Designing an antibody Fv against a heavy-metal-associated domain protein

Target, a heavy-metal-associated domain family protein from Chlorobiaceae: MKTEIHVSGMRCSGCEMLVSEALEEMEGVQKASASHQTGVVNVEYDESKADLELIKKVIEEQGFRVTA

Starting Fv: VH: QVQLVQSGAEVKKPGASVKVSCKASGYTFTDYGINWVRQAPGQGLEWMGEILIIEGIIYYDEKFQGRVTMTRDTSISTAYMELSRLRSDDTAVYYCARWDTDIEGSMDYWGQGTTVTVSS VL: DIQMTQSPSFLSASVGDRVTITCRASQSVNDFLAWYQQKPEKAPKRLIYKASNLASGVPSRFSGSGSGTEFTLTISSLQPEDFATYYCQQFMGDSLTFGQGTKLEIK

Predicted structure:
Amino acid sequence: MKTEIHVSGMRCSGCEMLVSEALEEMEGVQKASASHQTGVVNVEYDESKADLELIKKVIEEQGFRVTA
Amino acid sequence: QVQLVQSGAEVKKPGASVKVSCKASGYTFTDYGINWVRQAPGQGLEWMGEILIIEGIIYYDEKFQGRVTMTRDTSISTAYMELSRLRSDDTAVYYCARWDTDIEGSMDYWGQGTTVTVSS
Amino acid sequence: DIQMTQSPSFLSASVGDRVTITCRASQSVNDFLAWYQQKPEKAPKRLIYKASNLASGVPSRFSGSGSGTEFTLTISSLQPEDFATYYCQQFMGDSLTFGQGTKLEIK
């Protein structure tokens, strides 16, 4: 499953790495990338092991706000 | 060689608006953000907001939402901050500062400041 | 919003002293914290980025440490030109906040 999540509050490359590394530590997440210039997080995940609401929660736990 | 040059001092009446410009030189304007920070006389620094230039993503401090507008014109490497419905407690020095995304954040270059005085 | 509280607000010290200024966040900001120096009538100047990294051109007597909620700025041997106000600033999430400032005066 590939999805695009819109995120507010990422302002630099360190913010991108914080998000992508946190997501890639989740069971069922194969790949994550973040761009502070677009405010977009792209995630590839196995729906049988992870779900979109948990992915959004992990992003918000890093201190950023999911907007779509 | 990076330089941010702001527009000159302004004197305004309560209820008016002010628009401060910040002209950037010495770097690729679209690669960085511009922050606006103010400082009332004898007070500390107060963040107002940021514009990320290439995509135009804007962050406003909650206190200024509805009164502040941040824009940019990439053809002349200039950012703008407009504050409307001015009050006497908006009297401050207003700074623009470049957001250094290359080294994971912080305001690395600052404009000289623009004094805005609001008095009846 | 994440509140940033500096201590002390005012500090008097002698040339050559070791000076420590602290900054506390109301919630974790990881290491997304910067320190600035501001002299009277001047724009602020960046000293430290990402909690502990010395900005280019800043004297090595300045150092930063901490993560999460507790951060310090240290001047290992105070010089006359270090008379200024110092601000911490967090950049976690949508809102940036500055500490209230620490005014450092030379005895």

The site centres on the target's S8–C15 stretch, flanked by H36–T38 on one side and by L18 and E61–R65 on the other. Numbering is sequential along each chain, and antibody residues are marked heavy-chain or light-chain. Structures and outcomes alike are computed rather than measured, with binding judged from each modelled interface. Each variant is made from, and compared with, the working design, meaning the best so far.

1. Heavy-chain W99M/D102G is combined with light-chain M92L. W99 rests against target R11 and hydrogen-bonds to its backbone, D102 grazes target S13, and M92 skims target L18, Q62 and G63. Does this help or harm predicted binding? Prediction: It harms it. No reliable pose emerges. Losing the tryptophan's hydrogen bond may matter, but the mutations cannot be judged separately.

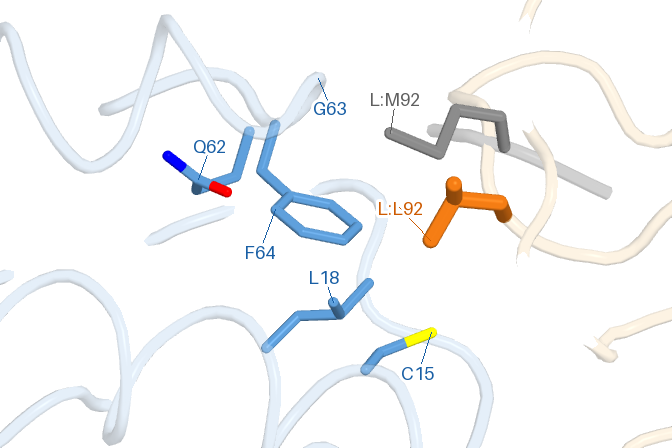
Light-chain M92L near target L18, Q62 and G63, with the old side chain gray, the new one orange and target residues blue. Dashes in these pictures mark polar contacts in a single prediction; the text follows the consensus of the predictions, so the two can differ.

2. Heavy-chain Y59F comes with light-chain N30F/F32Y. Y59 contacts target S8, G9 and R11, hydrogen-bonding to the G9 backbone. N30 brushes target L18 and Q62, while F32 covers target G14, C15 and L18. Is the set favourable or unfavourable for modelled binding? Prediction: Unfavourable. The Fv's placement becomes uncertain. Removing the Y59 hydroxyl is one possible cause.

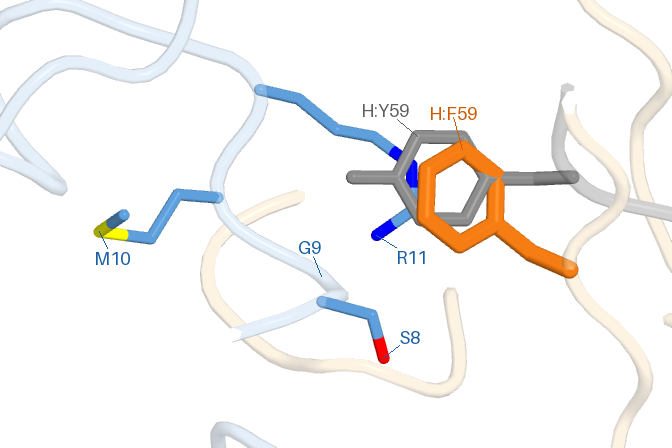
Heavy-chain Y59F beside target S8, G9 and R11.

3. Heavy-chain W99S joins light-chain F32L/D94N. W99 meets target R11, and F32 meets target G14, C15 and L18. D94 hydrogen-bonds with target S8, G9 and R11 and forms a salt bridge with R65. Is expected binding unchanged? Prediction: No, it goes down. The model settles on no dependable complex. Two aromatic side chains and a charge disappear together, and any could contribute.

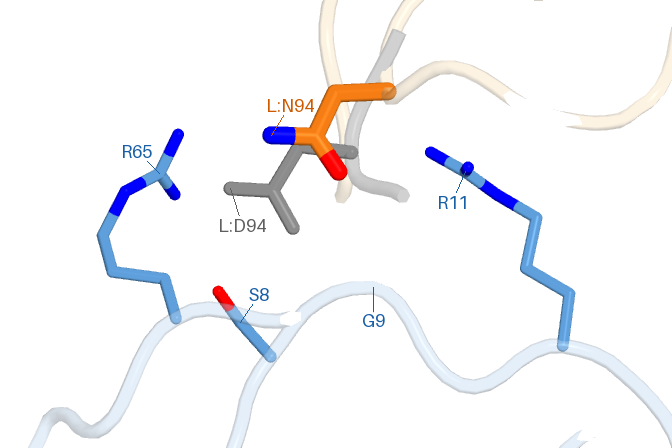
Light-chain D94N among target S8, G9, R11 and R65.

4. Light-chain M92E replaces a methionine in faint contact with target L18, Q62 and G63. Is predicted binding better, or not? Prediction: Not better; it is worse. There is no trustworthy pose to inspect, but a carboxylate probably suits this uncharged patch poorly.

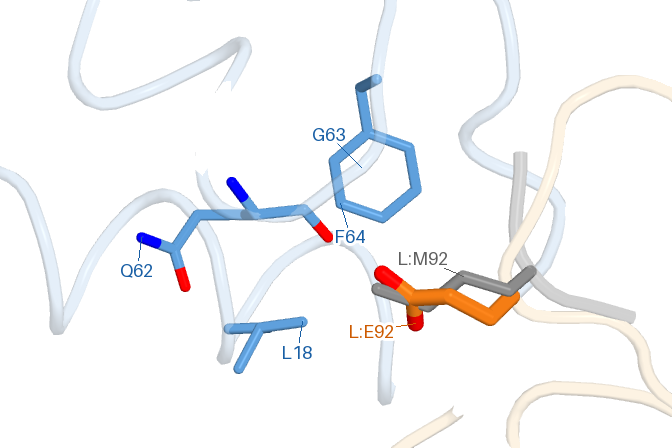
Light-chain M92E, overlaid on the earlier design's pose, near target L18, Q62, G63 and F64.

5. Light-chain N30R lengthens a side chain that just reaches target L18 and Q62. Is this variant predicted to improve on the working design? Prediction: No, they are roughly equal. The arginine lies against target L18, apparently adding little by itself. The starting Fv remains the working design.

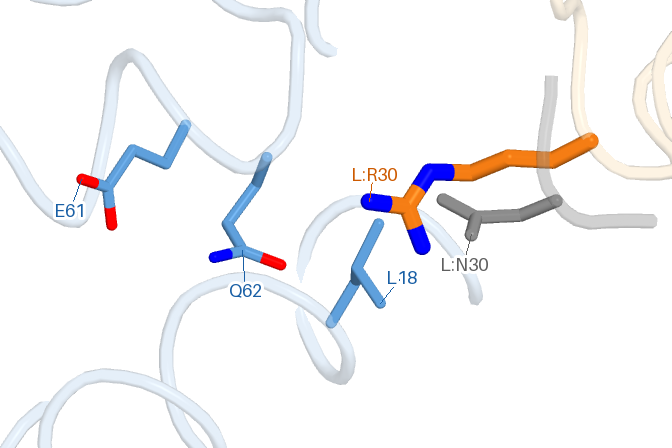
Light-chain N30R near target L18, E61 and Q62.

6. Heavy-chain I57R/T101S accompanies light-chain N30R. I57 leans on target T38 and T101 on target H36, while N30 grazes target L18 and Q62. Does computed affinity improve? Prediction: Yes, it improves, and all three mutations enter the working design. R57 keeps the T38 contact and hydrogen-bonds to the target's H36 backbone. S101 fits against target C12 and H36, hydrogen-bonding to the latter, and R30 contacts target L18 and bonds to Q62. The added hydrogen bonds plausibly explain the gain. N30R alone looks neutral, so the heavy-chain changes probably matter, though neither is isolated.

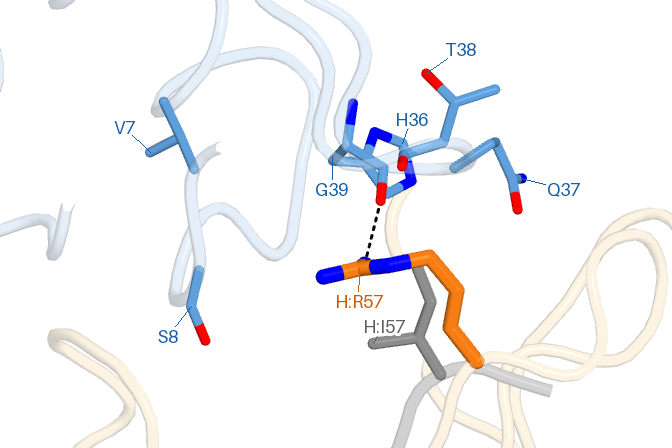
Heavy-chain I57R beside target V7, H36, Q37 and T38.

7. Heavy-chain Y59L is paired with light-chain F32L/F91A. Y59 bonds to the target's G9 backbone and touches R11, F32 sits against target C15 and L18, and F91 skims target R11 and C12. Does this help or harm modelled binding? Prediction: It harms it greatly. No credible pose is found. Removing three rings at once may strip away too much packing surface.

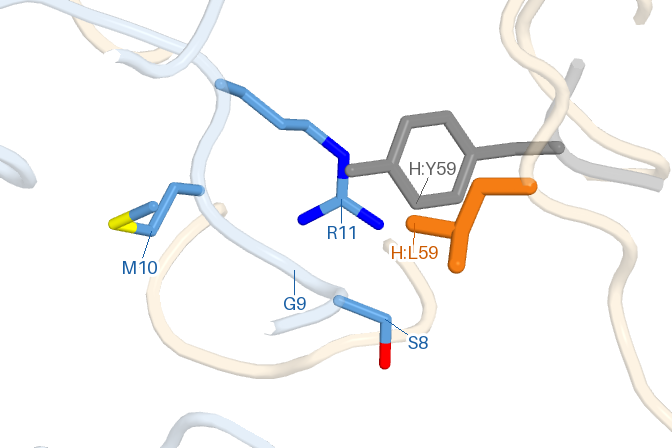
Heavy-chain Y59L next to target G9, M10 and R11.

8. Heavy-chain Y59D changes only the tyrosine that contacts target G9 and R11. Is it favourable or unfavourable for predicted binding? Prediction: Unfavourable. The aspartate forms a salt bridge with target R11, and contacts with Q37 appear nearby. However, the target's G9 backbone loses hydrogen bonds from this position and from light-chain D94, and heavy-chain S101 leaves target C12. Charge pairing seems a poor substitute for tyrosine's ring and hydroxyl.

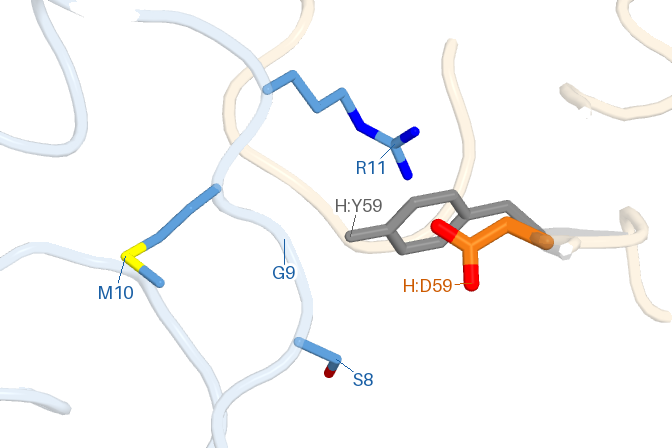
Heavy-chain Y59D with target S8, G9 and R11.

9. Heavy-chain E55D shortens an acidic side chain lying along target Q37 and T38. Does it leave expected binding unchanged? Prediction: No, it goes down. The aspartate scarcely reaches Q37, although heavy-chain R57 gains a bond to that residue's backbone. With the charge conserved, glutamate's extra length is the likely advantage.

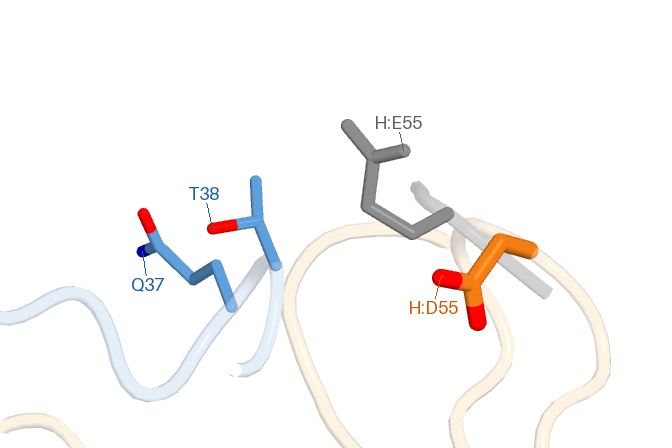
Heavy-chain E55D beside target Q37 and T38.

10. Heavy-chain L52D replaces a leucine that lightly touches target H36 and Q37. Is computed binding better, or not? Prediction: It is worse. The aspartate contacts target Q37, and contacts with target V7 and G63 appear elsewhere, but heavy-chain S101 loses target C12. Partly burying a charge without a partner may outweigh the gains.

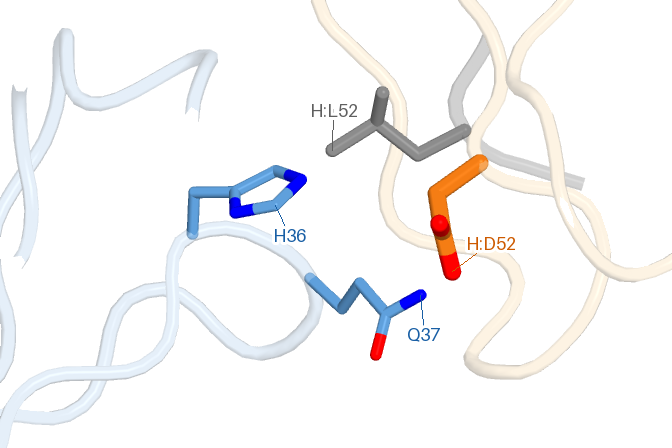
Heavy-chain L52D near target H36 and Q37.

11. Light-chain G93W adds a side chain where the backbone hydrogen-bonds to target R11. Is this variant a predicted improvement on the working design? Prediction: No, a step backward. That bond survives and the tryptophan meets target G63. The heavy chain gains contacts with target V7 and S8, but light-chain R30 loses its bond to target Q62. The loop may need glycine's small size or flexibility.

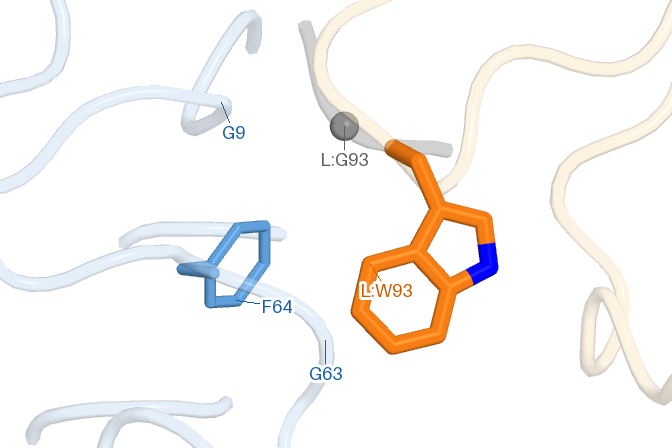
Light-chain G93W near target G9, G63 and F64.

12. Light-chain D94V replaces the aspartate that pairs with target R65 and hydrogen-bonds with target S8, G9 and R11. Does predicted affinity improve? Prediction: No, it drops sharply. The Fv cannot be placed with confidence. Valine's side chain offers neither a charge nor hydrogen bonds, which suggests that this polar network anchors the interface.

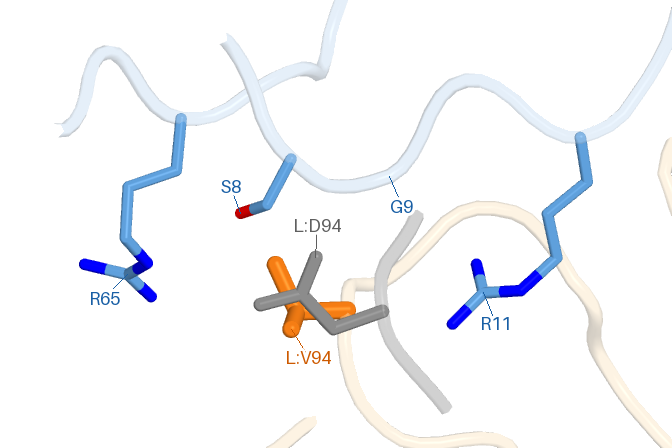
Light-chain D94V among target S8, G9, R11 and R65.

13. Heavy-chain E104S replaces a glutamate hydrogen-bonded to the target's G14 backbone. Does it help or harm modelled binding? Prediction: It helps, and the working design takes it up. The serine only grazes target C12, but heavy-chain I103 now bonds backbone to backbone with target G14. Light-chain R30 bonds to the target's Q62 backbone and light-chain F91 meets target C12, while light-chain L96 slips from target R11. A smaller, uncharged residue may let the loop settle closer.

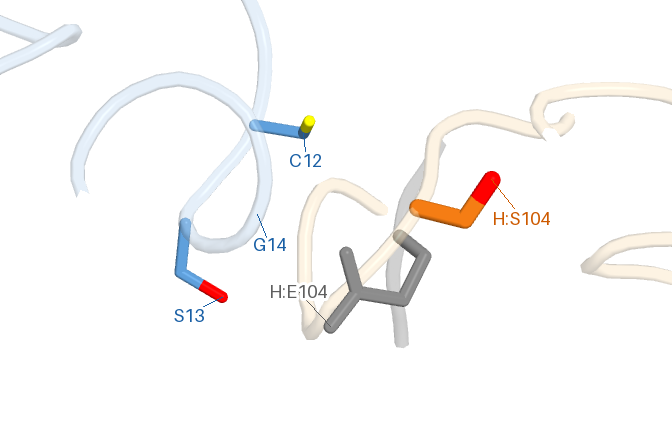
Heavy-chain E104S beside target C12, S13 and G14.

14. Light-chain L96F enlarges a residue now only marginally in contact with target R11. Is it favourable or unfavourable for expected binding? Prediction: Favourable, and the mutation is kept. The ring rests against R11, probably filling space that leucine leaves open. New contacts form with target S13, T38 and G63, while some light-chain contacts with target L18, C12 and R11 lapse.

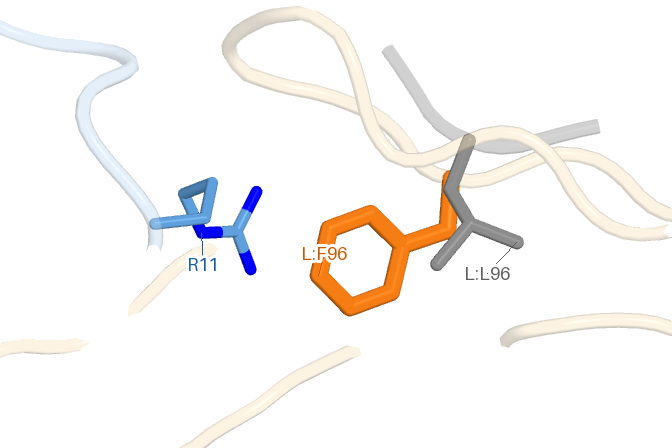
Light-chain L96F beside target R11.

15. Heavy-chain L52F puts a ring where leucine now rests on target H36. Is predicted binding unchanged? Prediction: No, it goes down. The H36 contact persists and light-chain packing increases, but heavy-chain I54 loses target Q37, and heavy-chain S101 and I103 lose backbone hydrogen bonds to target S13 and G14. The extra bulk may displace neighbouring residues.

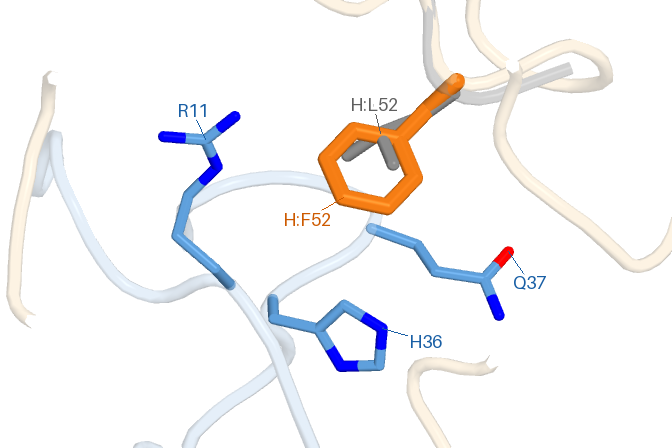
Heavy-chain L52F near target R11, H36 and Q37.

The best design is variant 14, carrying heavy-chain I57R/T101S/E104S and light-chain N30R/L96F. Its interface is modelled with confidence, and it is predicted to bind far better than the starting Fv.

Final sequence: VH: QVQLVQSGAEVKKPGASVKVSCKASGYTFTDYGINWVRQAPGQGLEWMGEILIIEGRIYYDEKFQGRVTMTRDTSISTAYMELSRLRSDDTAVYYCARWDSDISGSMDYWGQGTTVTVSS VL: DIQMTQSPSFLSASVGDRVTITCRASQSVRDFLAWYQQKPEKAPKRLIYKASNLASGVPSRFSGSGSGTEFTLTISSLQPEDFATYYCQQFMGDSFTFGQGTKLEIK

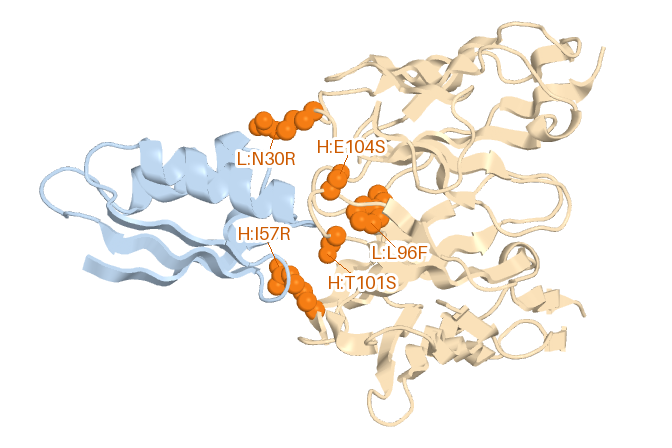
The final complex, with the target pale blue, the Fv pale orange and side chains that differ from the start as orange spheres.

The predictions favour a binder that surrounds target R11, using heavy-chain E50 for a salt bridge, heavy-chain Y59 and light-chain F96 for aromatic packing, and heavy-chain W99 for a hydrogen bond to its backbone. They strongly favour aspartate over valine at light-chain 94, facing target S8, G9 and R65, and prefer glycine to tryptophan at light-chain 93.

Along target C12–G14, they favour serine at heavy-chain 104, which appears to let the loop's backbone do the bonding. Near target H36–T38, they prefer a medium-sized hydrophobic residue at heavy-chain 52 and glutamate's reach at heavy-chain 55. Heavy-chain R57 and S101 and light-chain R30 supply hydrogen bonds, but are supported only as a group.

The predictions argue against acids at heavy-chain 52 or 59 or light-chain 92, added bulk at heavy-chain 52 or light-chain 93, and removing several interface aromatics together.